Q: A lone histidine sits at one end of a largely helical site on bacterial 2-amino-thiazoline-4-carboxylic acid hydrolase. How does this 63-residue minibinder meet that site?

Target: MDSTDVKNIPLFDEIKIQTKVILPILNALRAELGKEKADTLICNALRPHVRDVYHQIGERKSGTPHEKWEQVWDEVRPRIGENVERDFIKNDSNGREYNVKRCRFAEYFKELNEPELGTILMCDFDYYIAEIGDPIVELTRTQTIMEGADHCDFCYRFNKG

Starting binder: MKKKKKEERLAILKRLIKLILDIVIEVIEKGGYPEPHVESALQLGIKIIKQLIKEQFEEIKNE

This is the structural model for those sequences.
Amino acid sequence: MDSTDVKNIPLFDEIKIQTKVILPILNALRAELGKEKADTLICNALRPHVRDVYHQIGERKSGTPHEKWEQVWDEVRPRIGENVERDFIKNDSNGREYNVKRCRFAEYFKELNEPELGTILMCDFDYYIAEIGDPIVELTRTQTIMEGADHCDFCYRFNKG
Amino acid sequence: MKKKKKEERLAILKRLIKLILDIVIEVIEKGGYPEPHVESALQLGIKIIKQLIKEQFEEIKNE
């Protein structure tokens, strides 16, 4: 029963460490290339990496796409813990809907004035995880706290394969 | 004219790579992080450098 504390570090701690590396680099690139080019470069470098991180978790799971999607979240959600607070609207065999009205990750990146970086490192992975459940699990989310909304509106539809 | 512009872009590229490496090393040395996070920080720096090289080389090549 050896679960190394290092491999189970809260996601927020990992994100803060990553940001301490990324942000000085991004600011240096902005100074040399301009904000638009630098931000695009960071996006192109990091999005495939983040997608791969979560897809690799899915590759270790078994079963139907829906079962894999649930197992990925069973692994990831404890690392998020209470930093994201969900208010469920619907949770049945046809779909799952909830709002997030408090997200401490969003508070962190907004305080840094870097919500776009926060989207790259955090918010986008909800869609990457949903890809593991494709075509059964379909996510629609039209707004996020990270982007300035008062809540994130998660709507999962569980399609028949 | 195009040769001089290529030389300027290469100089900027070299300077940015050194700056990125210096930042990564400084964060690692000052942070006292567990080894998995040191490895993660290095991977991020390398991916950013690779993307920088790709985009700047393509710009140099296309000019």

A: Its first helix lies against target residues from Val21 to Glu32, while its second spans the site and reaches that histidine, His49. The structures are computed, so every effect on binding is a prediction rather than a measurement. Each variant is made from and compared with the reference, the best design so far.

Q: Would K47T+I48D+E59P be worth keeping?

A: No, predicted binding declines sharply. In the reference, binder Lys47 touches target His49, Ile48 rests on target Ile25 and Ile42, and Glu59 pairs with target Lys37. The variant has no reliable pose. A buried charge or a proline in a helix could be responsible, but the changes cannot be separated.

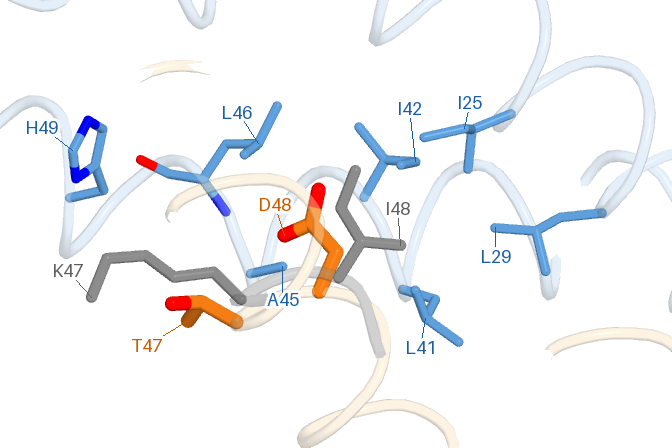
I48D and K47T laid onto the reference pose near target Ile25, Ile42 and His49, with old side chains gray, new ones orange and target residues blue. Each close-up shows one of several predicted models, with close polar atoms joined by dashes; the text goes by what most predictions agree on, which may be fewer bonds.

Q: Might Q51Y bind more poorly?

A: Yes, poorer binding is expected. Binder Gln51 fits against target Leu41, Asn44 and Ala45. With tyrosine the placement becomes uncertain, perhaps because the ring is too bulky.

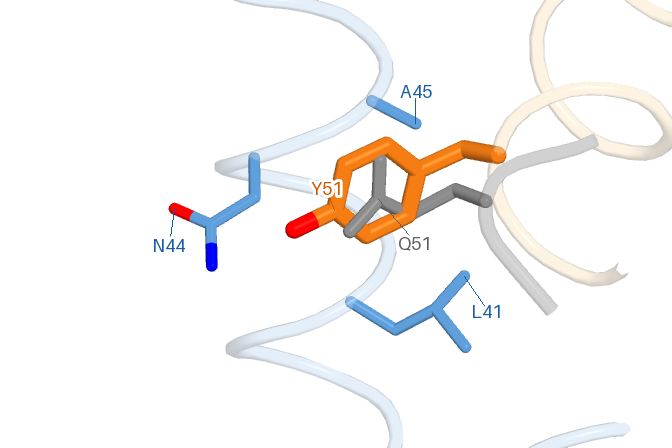
Q51Y beside target Leu41, Asn44 and Ala45.

Q: Is L44E likely to strengthen binding?

A: No, it is predicted to weaken it greatly. Binder Leu44 contacts target Gln18 and Ile22, and no dependable pose emerges with glutamate. Burying a carboxylate against isoleucine is probably costly.

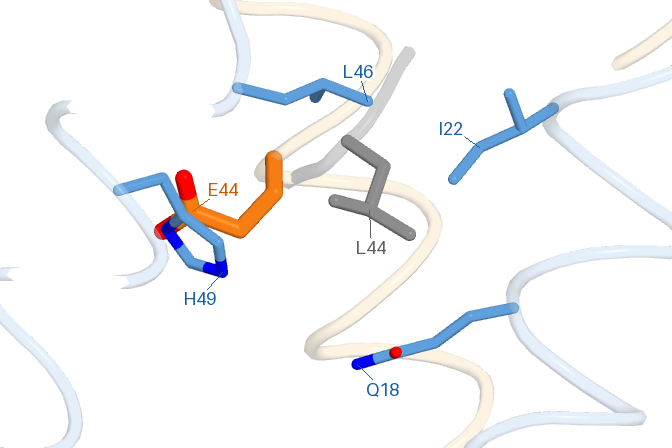
L44E laid onto the reference pose near target Gln18 and Ile22.

Q: If H37E were adopted, would it be worth keeping?

A: No, modelled binding falls steeply. Binder His37 lies against target Ile9, Glu14 and Ile17. The variant cannot be placed reliably, and repulsion from target Glu14 is a plausible cause.

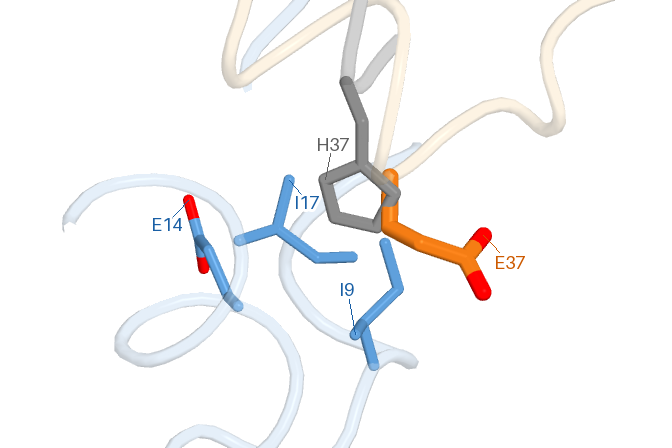
H37E with target Ile9, Glu14 and Ile17.

Q: Might I48L bind more poorly?

A: Yes, much poorer binding is expected. Binder Ile48 nestles against target Ile25 and Ile42, whereas leucine leaves the pose in doubt. Both are hydrophobic and equal in size, which suggests that shape matters here.

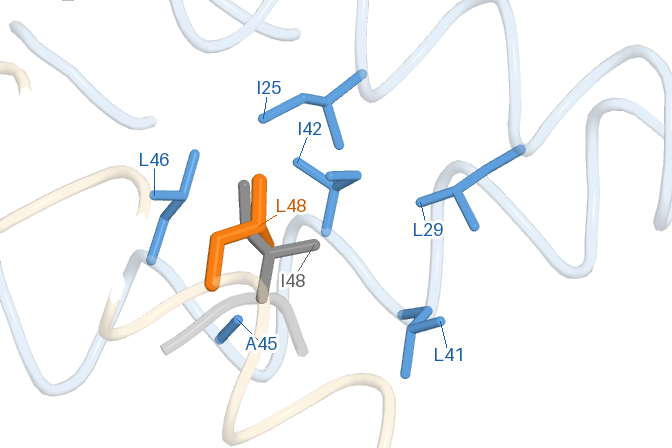
I48L near target Ile25 and Ile42.

Q: Is E55R likely to strengthen binding?

A: No, the prediction is far weaker binding. Binder Glu55 touches target Leu41 and hydrogen-bonds to target Asn44. Arginine yields no trustworthy pose, possibly because it is longer and cannot accept that hydrogen bond.

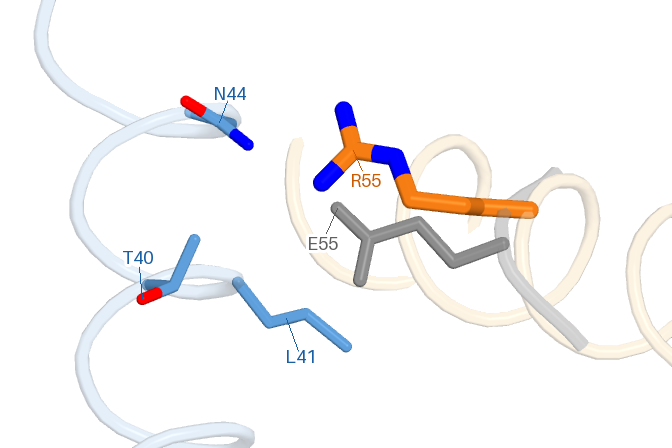
E55R laid onto the reference pose near target Leu41 and Asn44.

Q: Would L44A be worth adopting?

A: No, computed binding drops heavily, with no clear placement. Alanine is probably too short to reach target Gln18 and Ile22 as leucine does, so avoiding charge here seems insufficient.

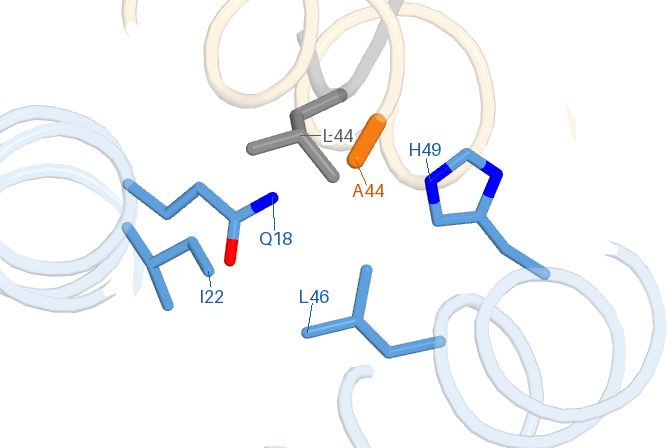
L44A laid onto the reference pose beside target Gln18 and Ile22.

Q: Might I20M be expected to bind more poorly?

A: No, predicted binding is similar, so the reference stays. Methionine keeps isoleucine's contact with target Ile25. Elsewhere, gains and losses appear to balance: binder Ser40 gains a hydrogen bond to target Glu14, for instance, while binder Val27 leaves target Val21.

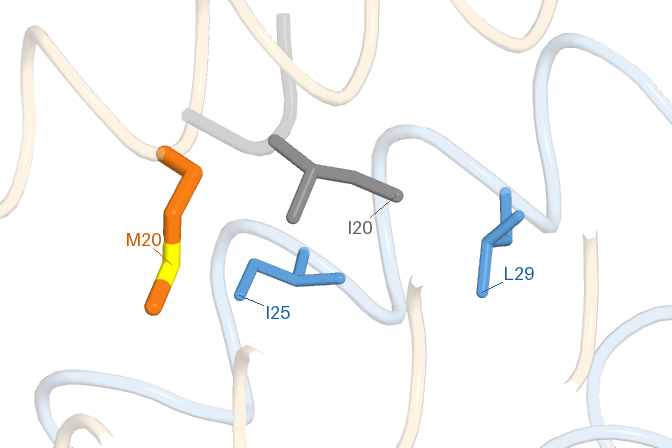
I20M with target Ile25 and Leu29.

Q: Is Q51E likely to strengthen binding?

A: Yes, a large gain is predicted, and this becomes the reference. Glutamate touches target Leu41, Asn44 and Ala45 just as glutamine does, while binder Leu52 loses contact with target Leu29. These contacts do not explain the gain.

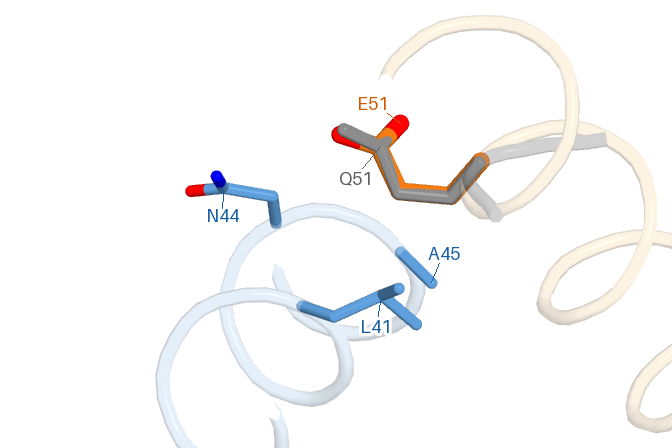
Q51E beside target Leu41, Asn44 and Ala45.

Q: With Glu51 in the binder, would H37E be worth keeping?

A: No, predicted binding again declines sharply. The histidine's fit near target Glu14 gives way to an uncertain pose, consistent with the same clash of charges.

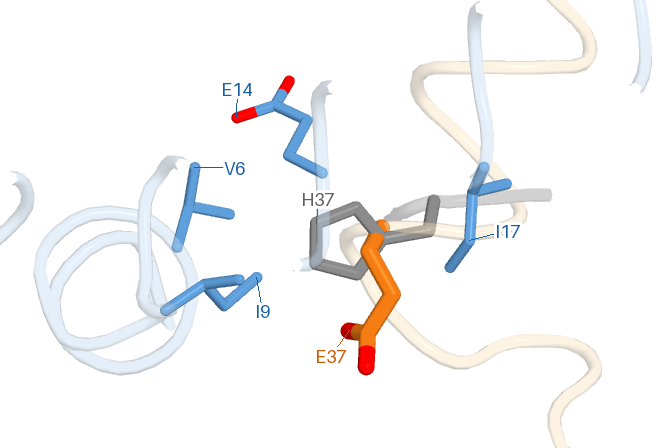
H37E near target Val6, Ile9, Glu14 and Ile17.

Q: Might L16Y+L19Y+V27I bind more poorly?

A: Yes, far poorer binding is expected. Binder Leu16 contacts target Leu29, Glu32 and Leu33, Leu19 grazes target Ala28, and Val27 meets target Lys20 and Val21. The variant lacks a convincing pose. Two new rings may crowd this face, though no single change can be blamed.

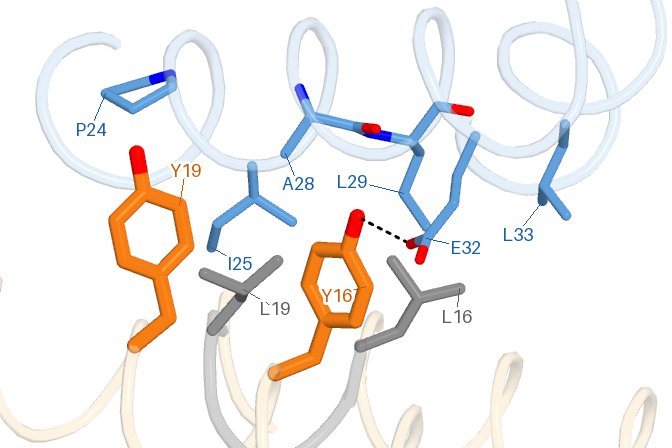
L16Y and L19Y with target Ala28, Leu29, Glu32 and Leu33.

Q: Is E51F likely to strengthen binding?

A: No, it is expected to weaken it severely. Glutamate's contacts with target Leu41, Asn44 and Ala45 give way to an unresolved placement. As with tyrosine, an aromatic ring seems ill suited here.

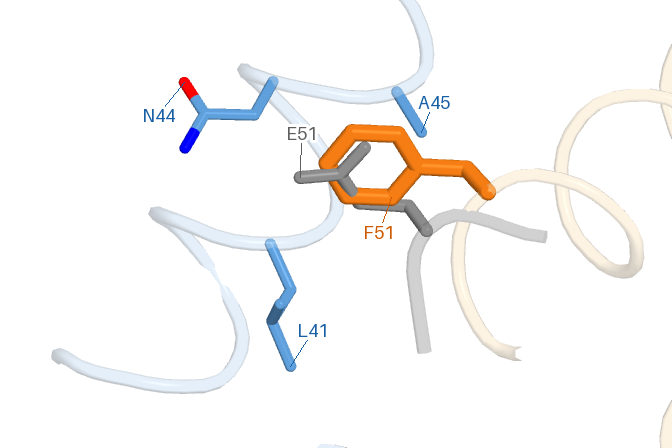
E51F beside target Leu41, Asn44 and Ala45.

Q: If I23D were adopted, would it be worth keeping?

A: No, modelled binding is much worse. Binder Ile23 covers target Pro24 and Ile25; aspartate touches target Val21 and Pro24 instead. Putting a charge on this nonpolar patch probably outweighs gains elsewhere, such as a hydrogen bond from binder Ser40 to target Glu14.

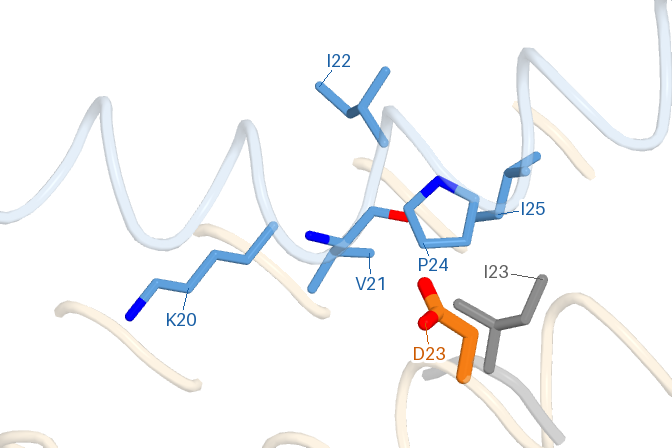
I23D near target Val21, Pro24 and Ile25.

Q: Might L44I bind more poorly?

A: No, it is predicted to bind better, and it joins Q51E in the reference. Isoleucine keeps leucine's partners, target Gln18 and Ile22, while binder Leu16 loses target Leu33. Branching nearer the backbone may fit better, though the contacts alone do not show why.

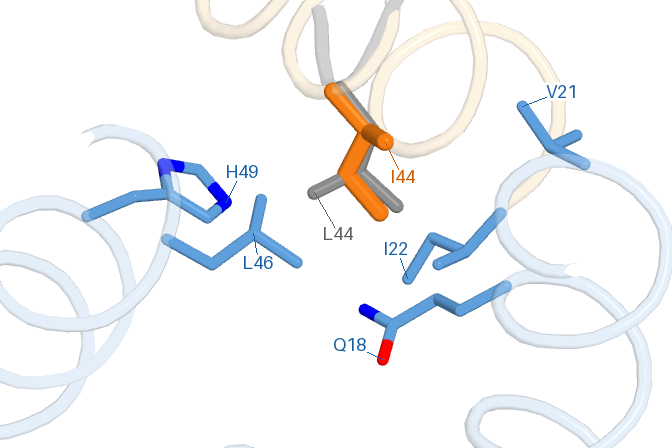
L44I with target Gln18, Val21 and Ile22.

Q: Is E39Y likely to strengthen binding?

A: No, the prediction is neutral, and the change is not kept. Neither side chain at binder position 39 makes lasting contact with the target.

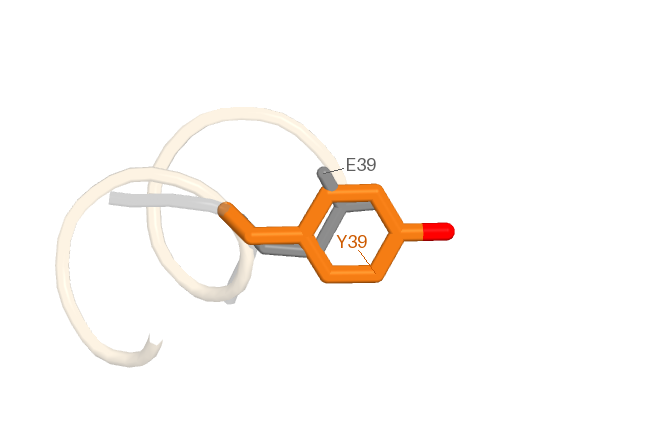
E39Y, with no target residue close enough to draw.

Q: Would S40R be worth adopting?

A: No, computed binding declines greatly. Binder Ser40 hydrogen-bonds to target Gln18 in the reference, and arginine leaves no reliable pose. Its long, charged side chain may not fit that space.

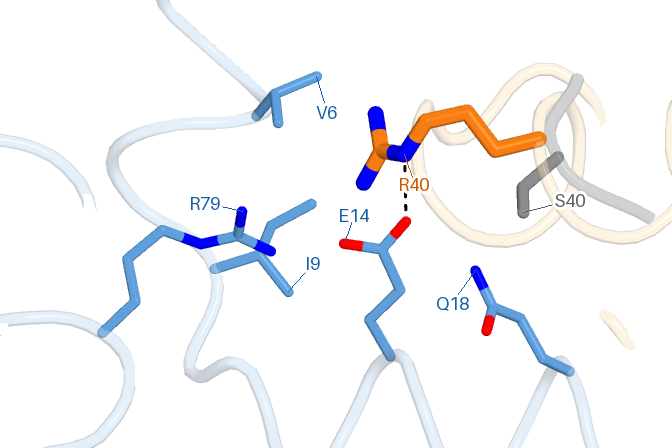
S40R near target Glu14, Gln18 and Arg79.

Q: Might I12L+S40I+I46Q bind more poorly?

A: No, better binding is expected, and all three enter the reference. Binder Ile40 trades serine's hydrogen bond for packing against target Glu14, Ile17 and Gln18. Binder Leu12 only brushes target Glu32 and Leu33, where isoleucine rests on that glutamate, and position 46 has no stable contact either way.

Elsewhere, binder Leu16, Val27 and Ile44 gain target Leu33, Lys20 and Val21 respectively, while binder His37 loses target Glu14. The wider packing at position 40 may contribute, but no variant isolates it.

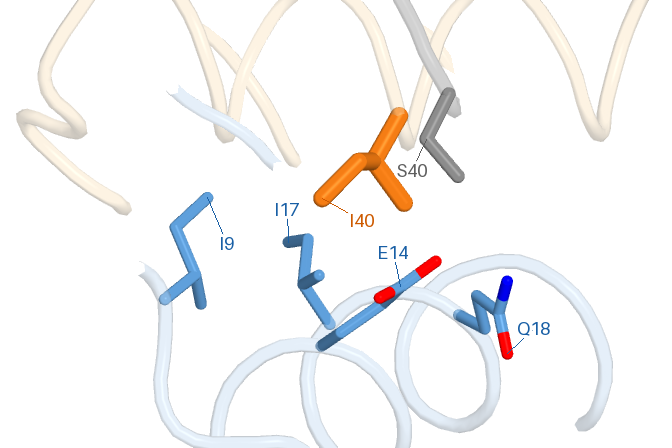
S40I with target Glu14, Ile17 and Gln18.

Q: Is K47V likely to strengthen binding?

A: No, it is predicted to be neutral, so lysine stays. Valine keeps the contact with target His49 and adds target Ala45, suggesting that a positive charge is not essential here.

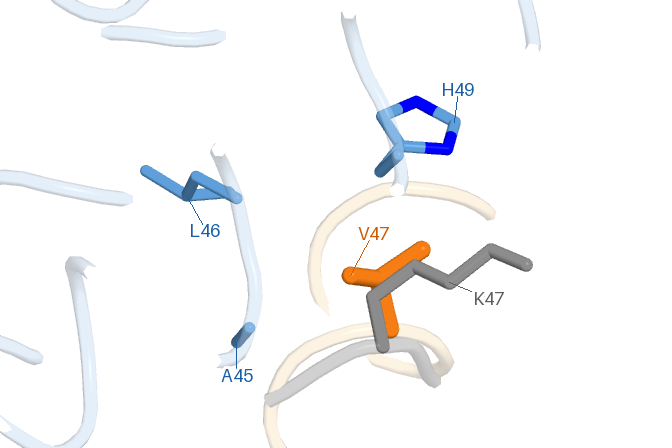
K47V beside target Ala45, Leu46 and His49.

Q: If E35P were adopted, would it be worth keeping?

A: Not especially; predicted binding barely changes, and the reference stands. Neither residue engages the target steadily, and proline is probably tolerated because this position lies at the start of the binder's second helix.

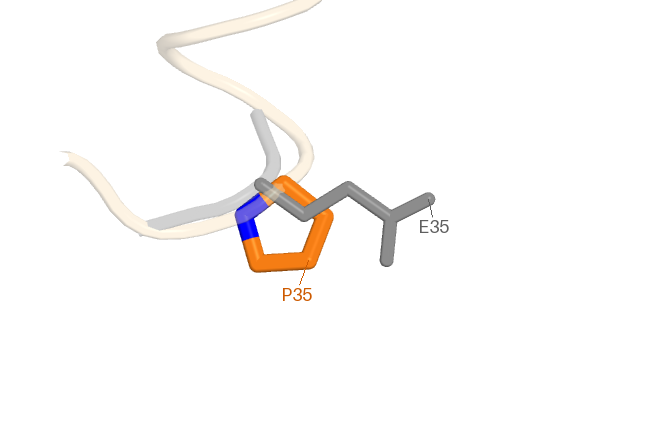
E35P, with no target residue near enough to show.

Q: Which design comes out best overall?

A: The one carrying I12L+S40I+L44I+I46Q+Q51E. It is predicted to bind far better than the starting binder, and its interface is modelled with confidence.

Final binder: MKKKKKEERLALLKRLIKLILDIVIEVIEKGGYPEPHVEIALQIGQKIIKELIKEQFEEIKNE

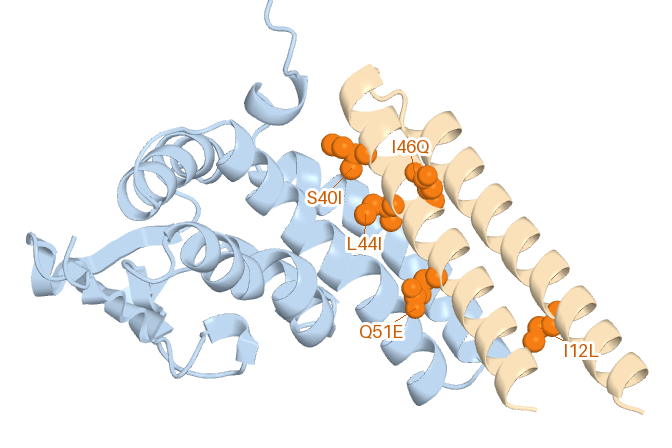
The whole final complex, with the target pale blue, the binder pale orange and side chains that differ from the start as orange spheres.

Q: What does this target want from a binder?

A: The predictions favor a closely fitted aliphatic core. Binder Ile44 covers target Gln18, Val21 and Ile22, binder Ile48 meets target Ile25 and Ile42, and isoleucine beats leucine at both. Binder Ile23 and Ile20 also cover target Ile25, with methionine tolerated at position 20. Binder Ile40 extends the packing, though its support comes only from a combined change.

Around that core, they favor binder Glu51 against target Asn44 and Ala45, and keeping binder His37 and Glu55, although Glu55 makes no steady contact in the final model. Binder positions 35, 39 and 47 look more permissive.

They disfavor acidic side chains at binder positions 23, 37 and 44, alanine at 44, aromatic rings at 51, and arginine at 40 or 55.